# Designing a minibinder against a bacterial plasmid stabilization protein

Target, a bacterial plasmid stabilization protein: MISLPHYTTQAAEDLKRIEKMTAQRILDKVDFYCRQSNPLHYAKKLTNFSGGRYRFRVGDYRVIFDLDERGNIIILVILTVRHRREAYD

Starting binder: MSEREKKKLEAYEAFKELLKEKGLDAAEVYLVPKGLIIYVPHEEKGMVQRIDAEDLEEDTVEELVFDLRNAIDAGDYPDGYSYEEALEEVKNQ

The two are predicted to dock like this:
Amino acid sequence: MISLPHYTTQAAEDLKRIEKMTAQRILDKVDFYCRQSNPLHYAKKLTNFSGGRYRFRVGDYRVIFDLDERGNIIILVILTVRHRREAYD
Amino acid sequence: MSEREKKKLEAYEAFKELLKEKGLDAAEVYLVPKGLIIYVPHEEKGMVQRIDAEDLEEDTVEELVFDLRNAIDAGDYPDGYSYEEALEEVKNQ
Repeated sequence: MISLPHYTTQAAEDLKRIEKMTAQRILDKVDFYCRQSNPLHYAKKLTNFSGGRYRFRVGDYRVIFDLDERGNIIILVILTVRHRREAYD
Repeated sequence: MSEREKKKLEAYEAFKELLKEKGLDAAEVYLVPKGLIIYVPHEEKGMVQRIDAEDLEEDTVEELVFDLRNAIDAGDYPDGYSYEEALEEVKNQ
């Protein structure tokens, strides 16, 4: 599976701060997108964002990720409306 | 009218067209002071998608429609909202 996501330490900490059932739903939707034939079809490319290069949207959350040199999905951070300003600063 | 208000109205119409395309007749799009709220019912509870002022400034209408389409296609109804809860969200904007 070339699309199996890896969650960084920061992304894992972000998920721990989210209510457990909501965090599980975020994980499930990311898995859904990553199992599609082209996961990037479901992602917005973030050309002006200084962090990761792509994001999935799951409800009020933005799942920021990049690709490593082999094309593996690396989940960098998980943002809500409250946390988007801090991540972009 | 402001650039944000123009884009908000464009997004409103585009969301209504997407919901019609998907046959989601019970879905609703609400204009609120700072953006839009979309309610898509699904069985016992529905999805609420919020478009805020930052979304309107950062994304094109096509990108906003892209997000809603993906949510509908993925069946993104986590701890969803009853219709009454969705209306309360609208009132609080």

All structures and binding outcomes described here are computed predictions, not measurements.

## Helix 3 and the target's aromatic residues

Step 1 applies D59N+N70Q+A74K to the starting binder, the first template. Binder D59 forms a salt bridge with target K44, N70 lies against target Y42 and hydrogen-bonds to its backbone, and A74 rests on target F32 and Y33. This variant is predicted to bind far more weakly than the template. It has no reliable pose, although lost charge pairing and crowding are both plausible causes.

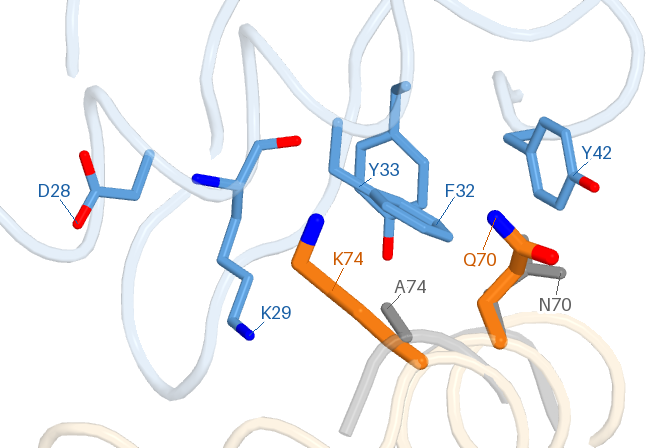
A74K and N70Q overlaid on the earlier pose near target K29, F32, Y33 and Y42, with old side chains gray, new ones orange and target residues blue. Each close-up shows one of several predicted models, with close polar atoms joined by dashes; the description keeps to bonds found in a majority of the models.

Step 2, F66W, enlarges a binder ring that sits against target H41, Y42 and A43. Predicted recognition of the target is poorer. The variant cannot be placed with confidence, which suggests that the larger indole does not fit where phenylalanine does.

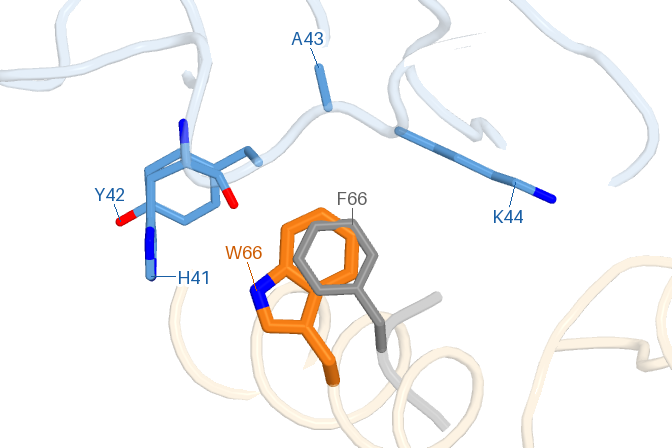
F66W beside target H41, Y42, A43 and K44.

## Helix 2 and the adjoining loop

Step 3 is E54Y+I72L+D79N. Binder E54 pairs with target R84, I72 has no lasting contact, and D79 pairs with target R25 but lies near the like charge of target E19. The combination is predicted to strengthen binding and becomes the template. Y54 now lies against target V81, R85 and Y88, while binder L72, N79 and P78 make no steady contact. Either the aromatic packing or relief of repulsion could account for the gain.

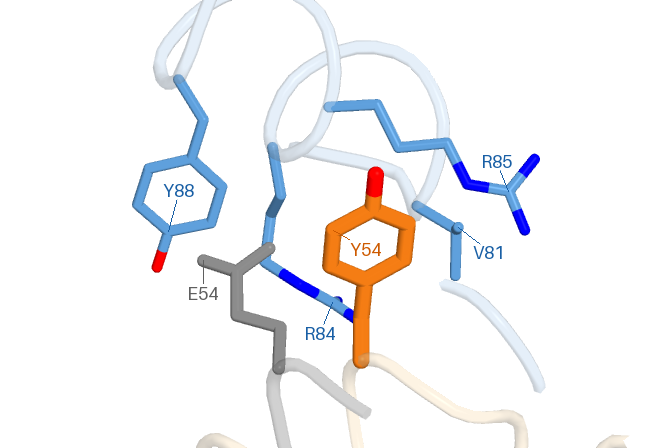
E54Y among target V81, R84, R85 and Y88.

Step 4, D52S, replaces a binder aspartate that touches target V81 and forms a salt bridge with target R85. The variant behaves as a weaker binder in the prediction. Serine only grazes V81 and cannot pair charges with R85, so the carboxylate probably contributes in this template.

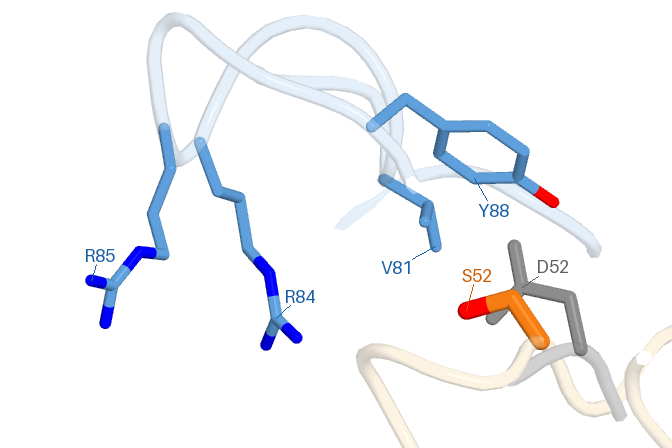
D52S near target V81, R84, R85 and Y88.

## Strand 3 and helix 3

Step 5 is I51E+F66Q+A74Y. Binder I51 brushes target R57, F66 covers target H41 to A43, and A74 meets target F32 and Y33. Set against the template, the variant is expected to bind far more weakly. E51 gains a salt bridge with R57 and Y74 reaches target F32 and Y42, but the pose shifts, Q66 scarcely reaches H41, and binder N70 loses its hydrogen bonds. The new ion pair apparently cannot repay the disruption along helix 3.

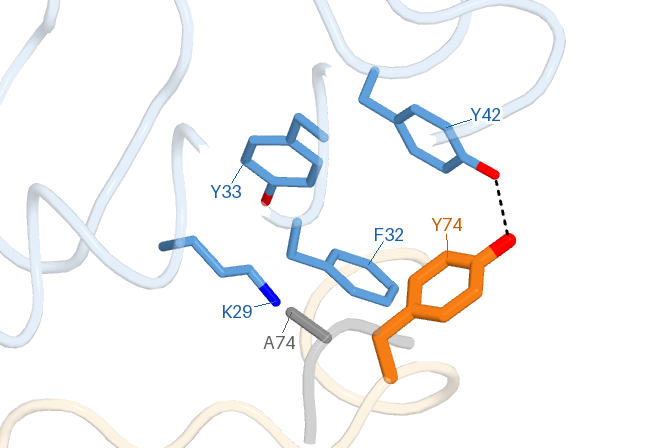
A74Y near target K29, F32, Y33 and Y42.

Step 6 is R50A+A74T. Binder R50 makes a backbone hydrogen bond to target R57 and a salt bridge with target D60, while A74 rests on target F32 and Y33. This binder is predicted to be weaker than the template. A50 keeps only the backbone bond. T74 adds contacts with target K29 and Y42, but binder N70 loses target Y33 and binder F66 loses target H41. The missing salt bridge or the disturbed helix contacts may be responsible.

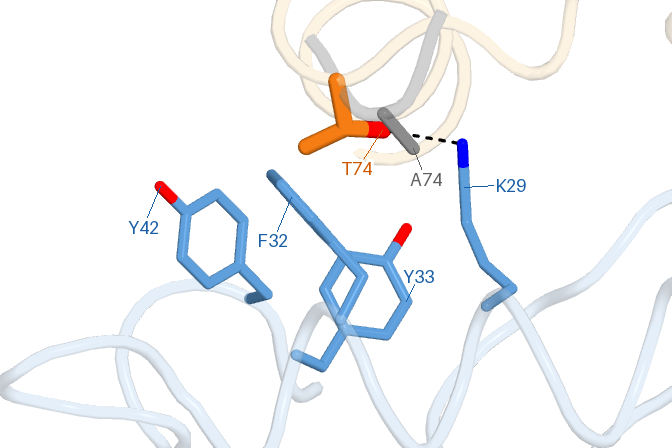
A74T near target K29, F32, Y33 and Y42.

Step 7 is I51P+N70Y+G75E. Binder I51 and G75 lightly touch target R57 and K29, respectively, and N70 nestles against target Y33 and Y42, hydrogen-bonding with both. Modelled recognition is much poorer, and no dependable pose emerges. Proline may distort the strand, and tyrosine may be too large for the asparagine's place.

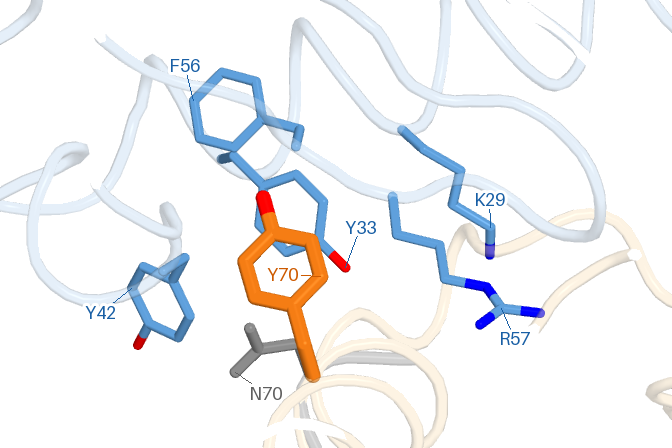
N70Y overlaid on the earlier pose near target K29, Y33, Y42 and R57.

## The charged positions

Step 8, E57K, reverses the charge of a binder residue with no persistent target contact. It is predicted to leave binding about the same and is not kept. The lysine reaches target Y88, but this apparently peripheral contact adds little.

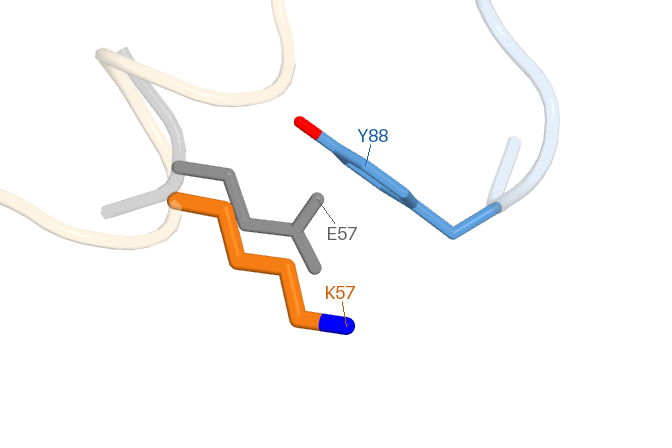
E57K beside target Y88.

Step 9 is R50E+D52E+E58I. Binder R50 pairs with target D60, D52 pairs with target R85, and E58 grazes target K44. The variant behaves as a severely compromised binder in the model, with no credible pose. Repulsion between the new E50 and target D60 is one likely cause, though it is not tested alone.

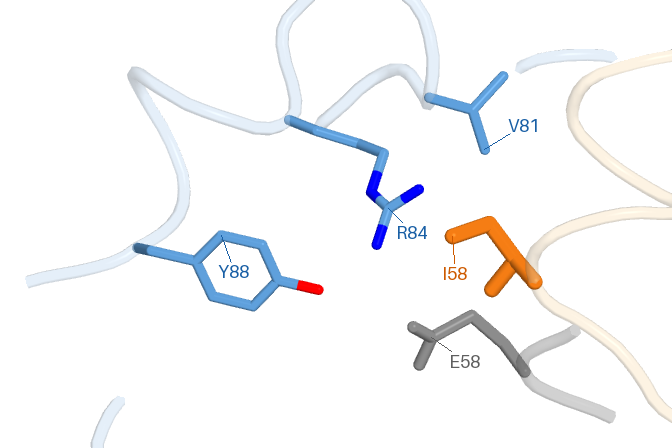
E58I near target V81, R84 and Y88.

Step 10 is E58L+D76H. Binder E58 lies just within reach of target K44, and D76 rests against target K29. Compared with the template, predicted binding is far weaker. The pose is uncertain, but both replacements remove negative charge near a target lysine, which may matter on so basic a surface.

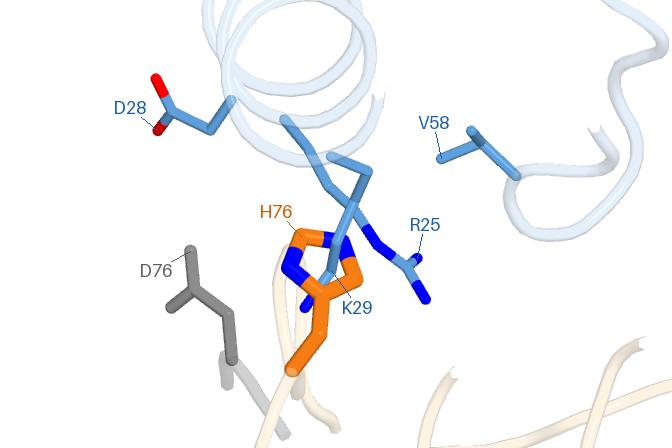
D76H overlaid on the earlier pose near target R25, D28, K29 and V58.

Step 11 is E58I+D67E+A74R. Binder E58 skims target K44, D67 forms salt bridges with target R55 and R57, and A74 sits against target F32 and Y33. This variant is expected to bind much more weakly, and it finds no convincing pose. Arginine brings bulk and positive charge close to target K29, a plausible penalty that cannot be separated from the other replacements.

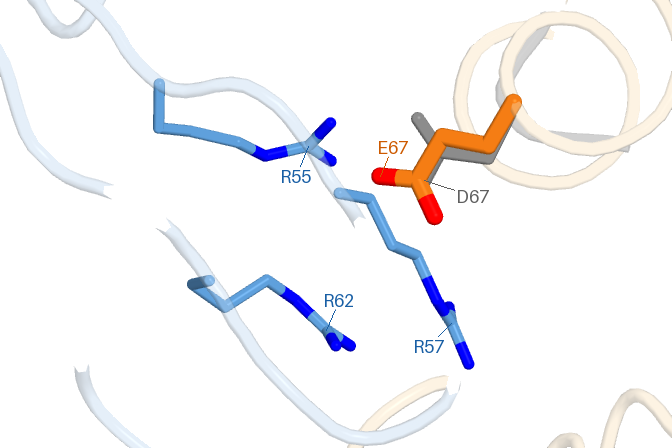
D67E overlaid on the earlier pose near target R55, R57 and R62.

Step 12 is E63R+D76E. Binder E63 lies along target K44 and forms a salt bridge with it, while D76 contacts target K29. Predicted recognition is far poorer, with the pose unresolved. R63 would turn attraction to K44 into repulsion, although the longer E76 may also contribute.

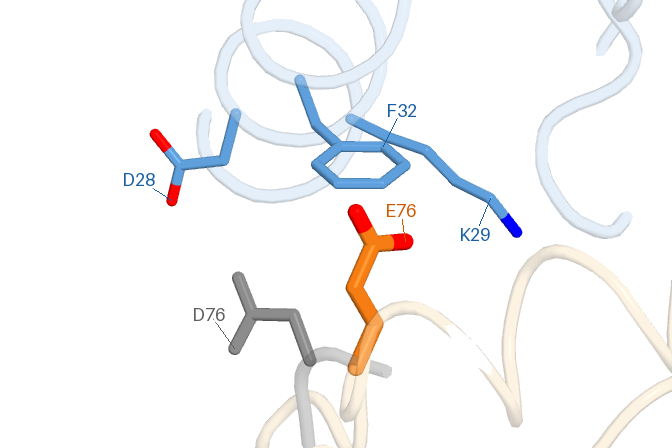
D76E near target D28, K29 and F32.

## The nonpolar contacts of helices 2 and 3

Step 13 is Y54W+A74L. Binder Y54 lies against target V81, R85 and Y88, and A74 against target F32 and Y33. The pair is predicted to weaken binding greatly. In a shifted pose, W54 meets target R62, R84 and Y88, and L74 adds target Y42. However, binder E63 loses its salt bridge with target K44, and binder F66 loses target Y42 and A43. The extra bulk seems to push helix 3 out of its seat.

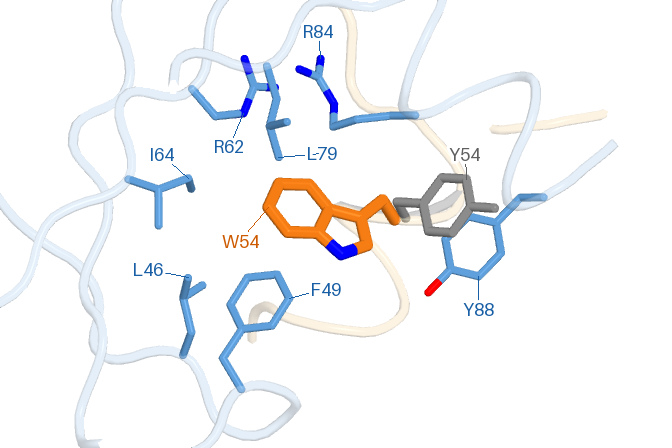
Y54W near target R62, R84 and Y88, with the old binder overlaid on the new pose.

Step 14 is D73F+P78G. Binder D73 makes only glancing contact with target F32 and Y42, and P78 has no steady partner. The variant behaves as an improved binder in the prediction and becomes the template. F73 settles against target F32, Q36 and Y42, while G78 just brushes target R25. A ring probably suits this aromatic patch better than a carboxylate, though the glycine may share the credit.

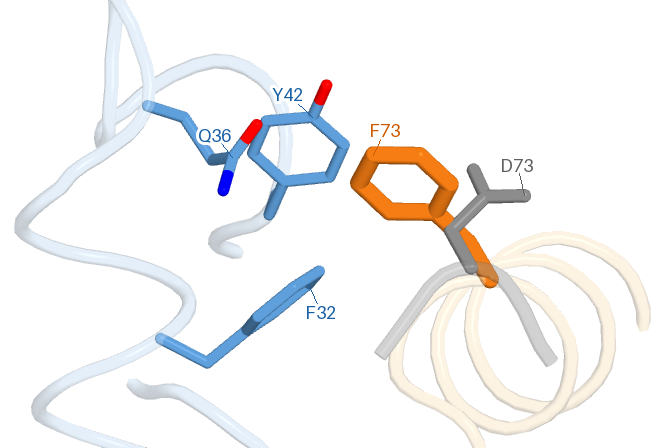
D73F against target F32, Q36 and Y42.

Step 15 is E58I+A74W. In this template binder E58 pairs with target R84, and A74 touches target F32 and Y33 while its backbone hydrogen-bonds to target K29. Relative to the template, the variant is expected to bind far more weakly. No trustworthy pose is found, consistent with a lost salt bridge, an oversized residue at 74, or both.

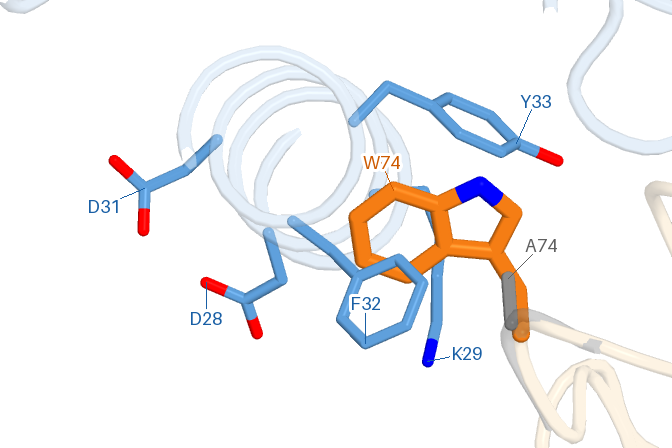
A74W overlaid on the earlier pose near target K29, F32 and Y33.

Step 16 is E58F+N70Y. Binder E58 pairs with target R84, and N70 hydrogen-bonds with target Y33 and Y42. This binder is predicted to be much weaker than the template, and its placement is uncertain. As in step 7, tyrosine may crowd the site and forfeit the asparagine's bonding, but losing the acid at 58 could also explain the result.

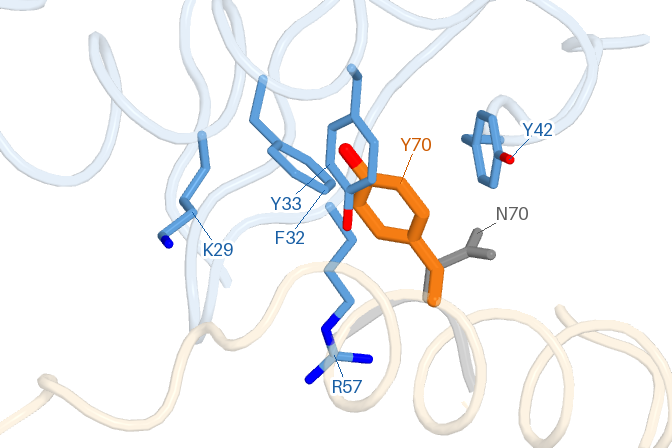
N70Y overlaid on the earlier pose near target F32, Y33, Y42 and R57.

## The surface around target R57

Step 17, D67Y, replaces the binder aspartate that pairs with target R55 and R57. Predicted recognition is essentially intact, and the template is retained. Tyrosine lies against R57 and hydrogen-bonds to the backbone of target G59, which may offset the lost salt bridges.

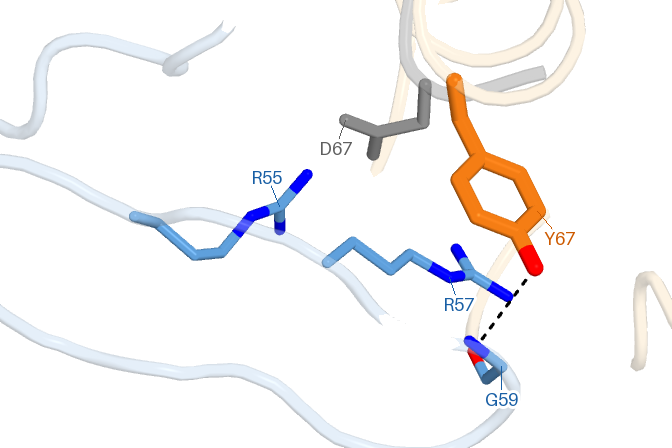
D67Y near target R55, R57 and G59.

Step 18, Q49F, replaces a binder glutamine that rests against target R57. It is predicted to strengthen binding and is carried forward. F49 touches the same arginine, possibly through a favorable cation–π interaction. Elsewhere, binder D76 gains a hydrogen bond to the backbone of target G59, and target R85 loses both its pairing with binder D52 and its unfavorable closeness to binder R50.

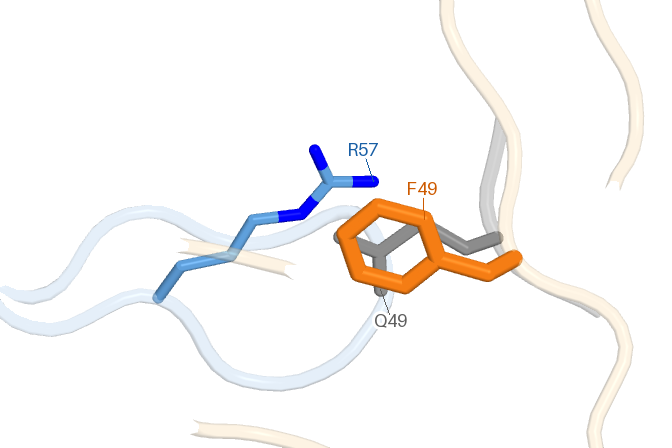
Q49F against target R57.

## What the target wants from a binder

The best design carries Q49F+E54Y+I72L+D73F+P78G+D79N. It has a confidently modelled interface and is predicted to bind far better than the starting binder.

Final binder: MSEREKKKLEAYEAFKELLKEKGLDAAEVYLVPKGLIIYVPHEEKGMVFRIDAYDLEEDTVEELVFDLRNALFAGDYGNGYSYEEALEEVKNQ

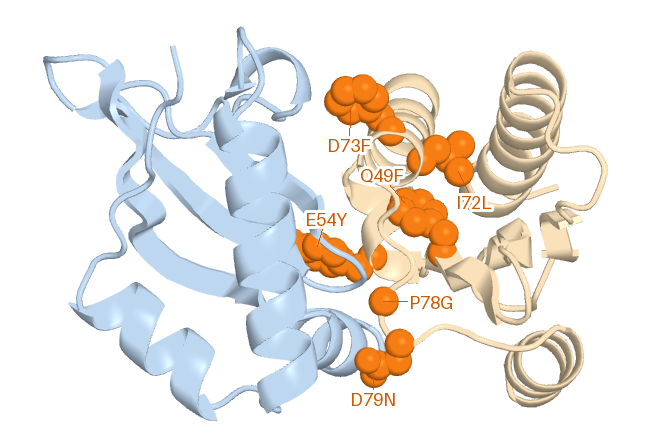
The final complex, with the target pale blue, the binder pale orange and side chains that differ from the start as orange spheres.

The predictions favor a closely fitted helix 3 on the target's aromatic residues: phenylalanine at binder positions 66 and 73, a hydrogen-bonding asparagine at 70 and a small alanine at 74. They also favor phenylalanine at binder 49 against target R57, the only gain traced to a single replacement. Y54 arrives in an improved variant but is not among the final design's steady contacts.

Around this core, the predictions favor complementary charges. Binder D55, D59, E63, D67 and D76 pair with the target's arginines and K44, and binder R50 pairs with target D60. Binder D52 is preferred to serine, whereas position 67 tolerates tyrosine and 57 tolerates lysine.

The models disfavor tryptophan at binder 66. They also argue against enlarging 70 or 74, putting a hydrophobic residue at 58, or reversing the charge at 50 or 63, although each of these changes is seen only in combination with others.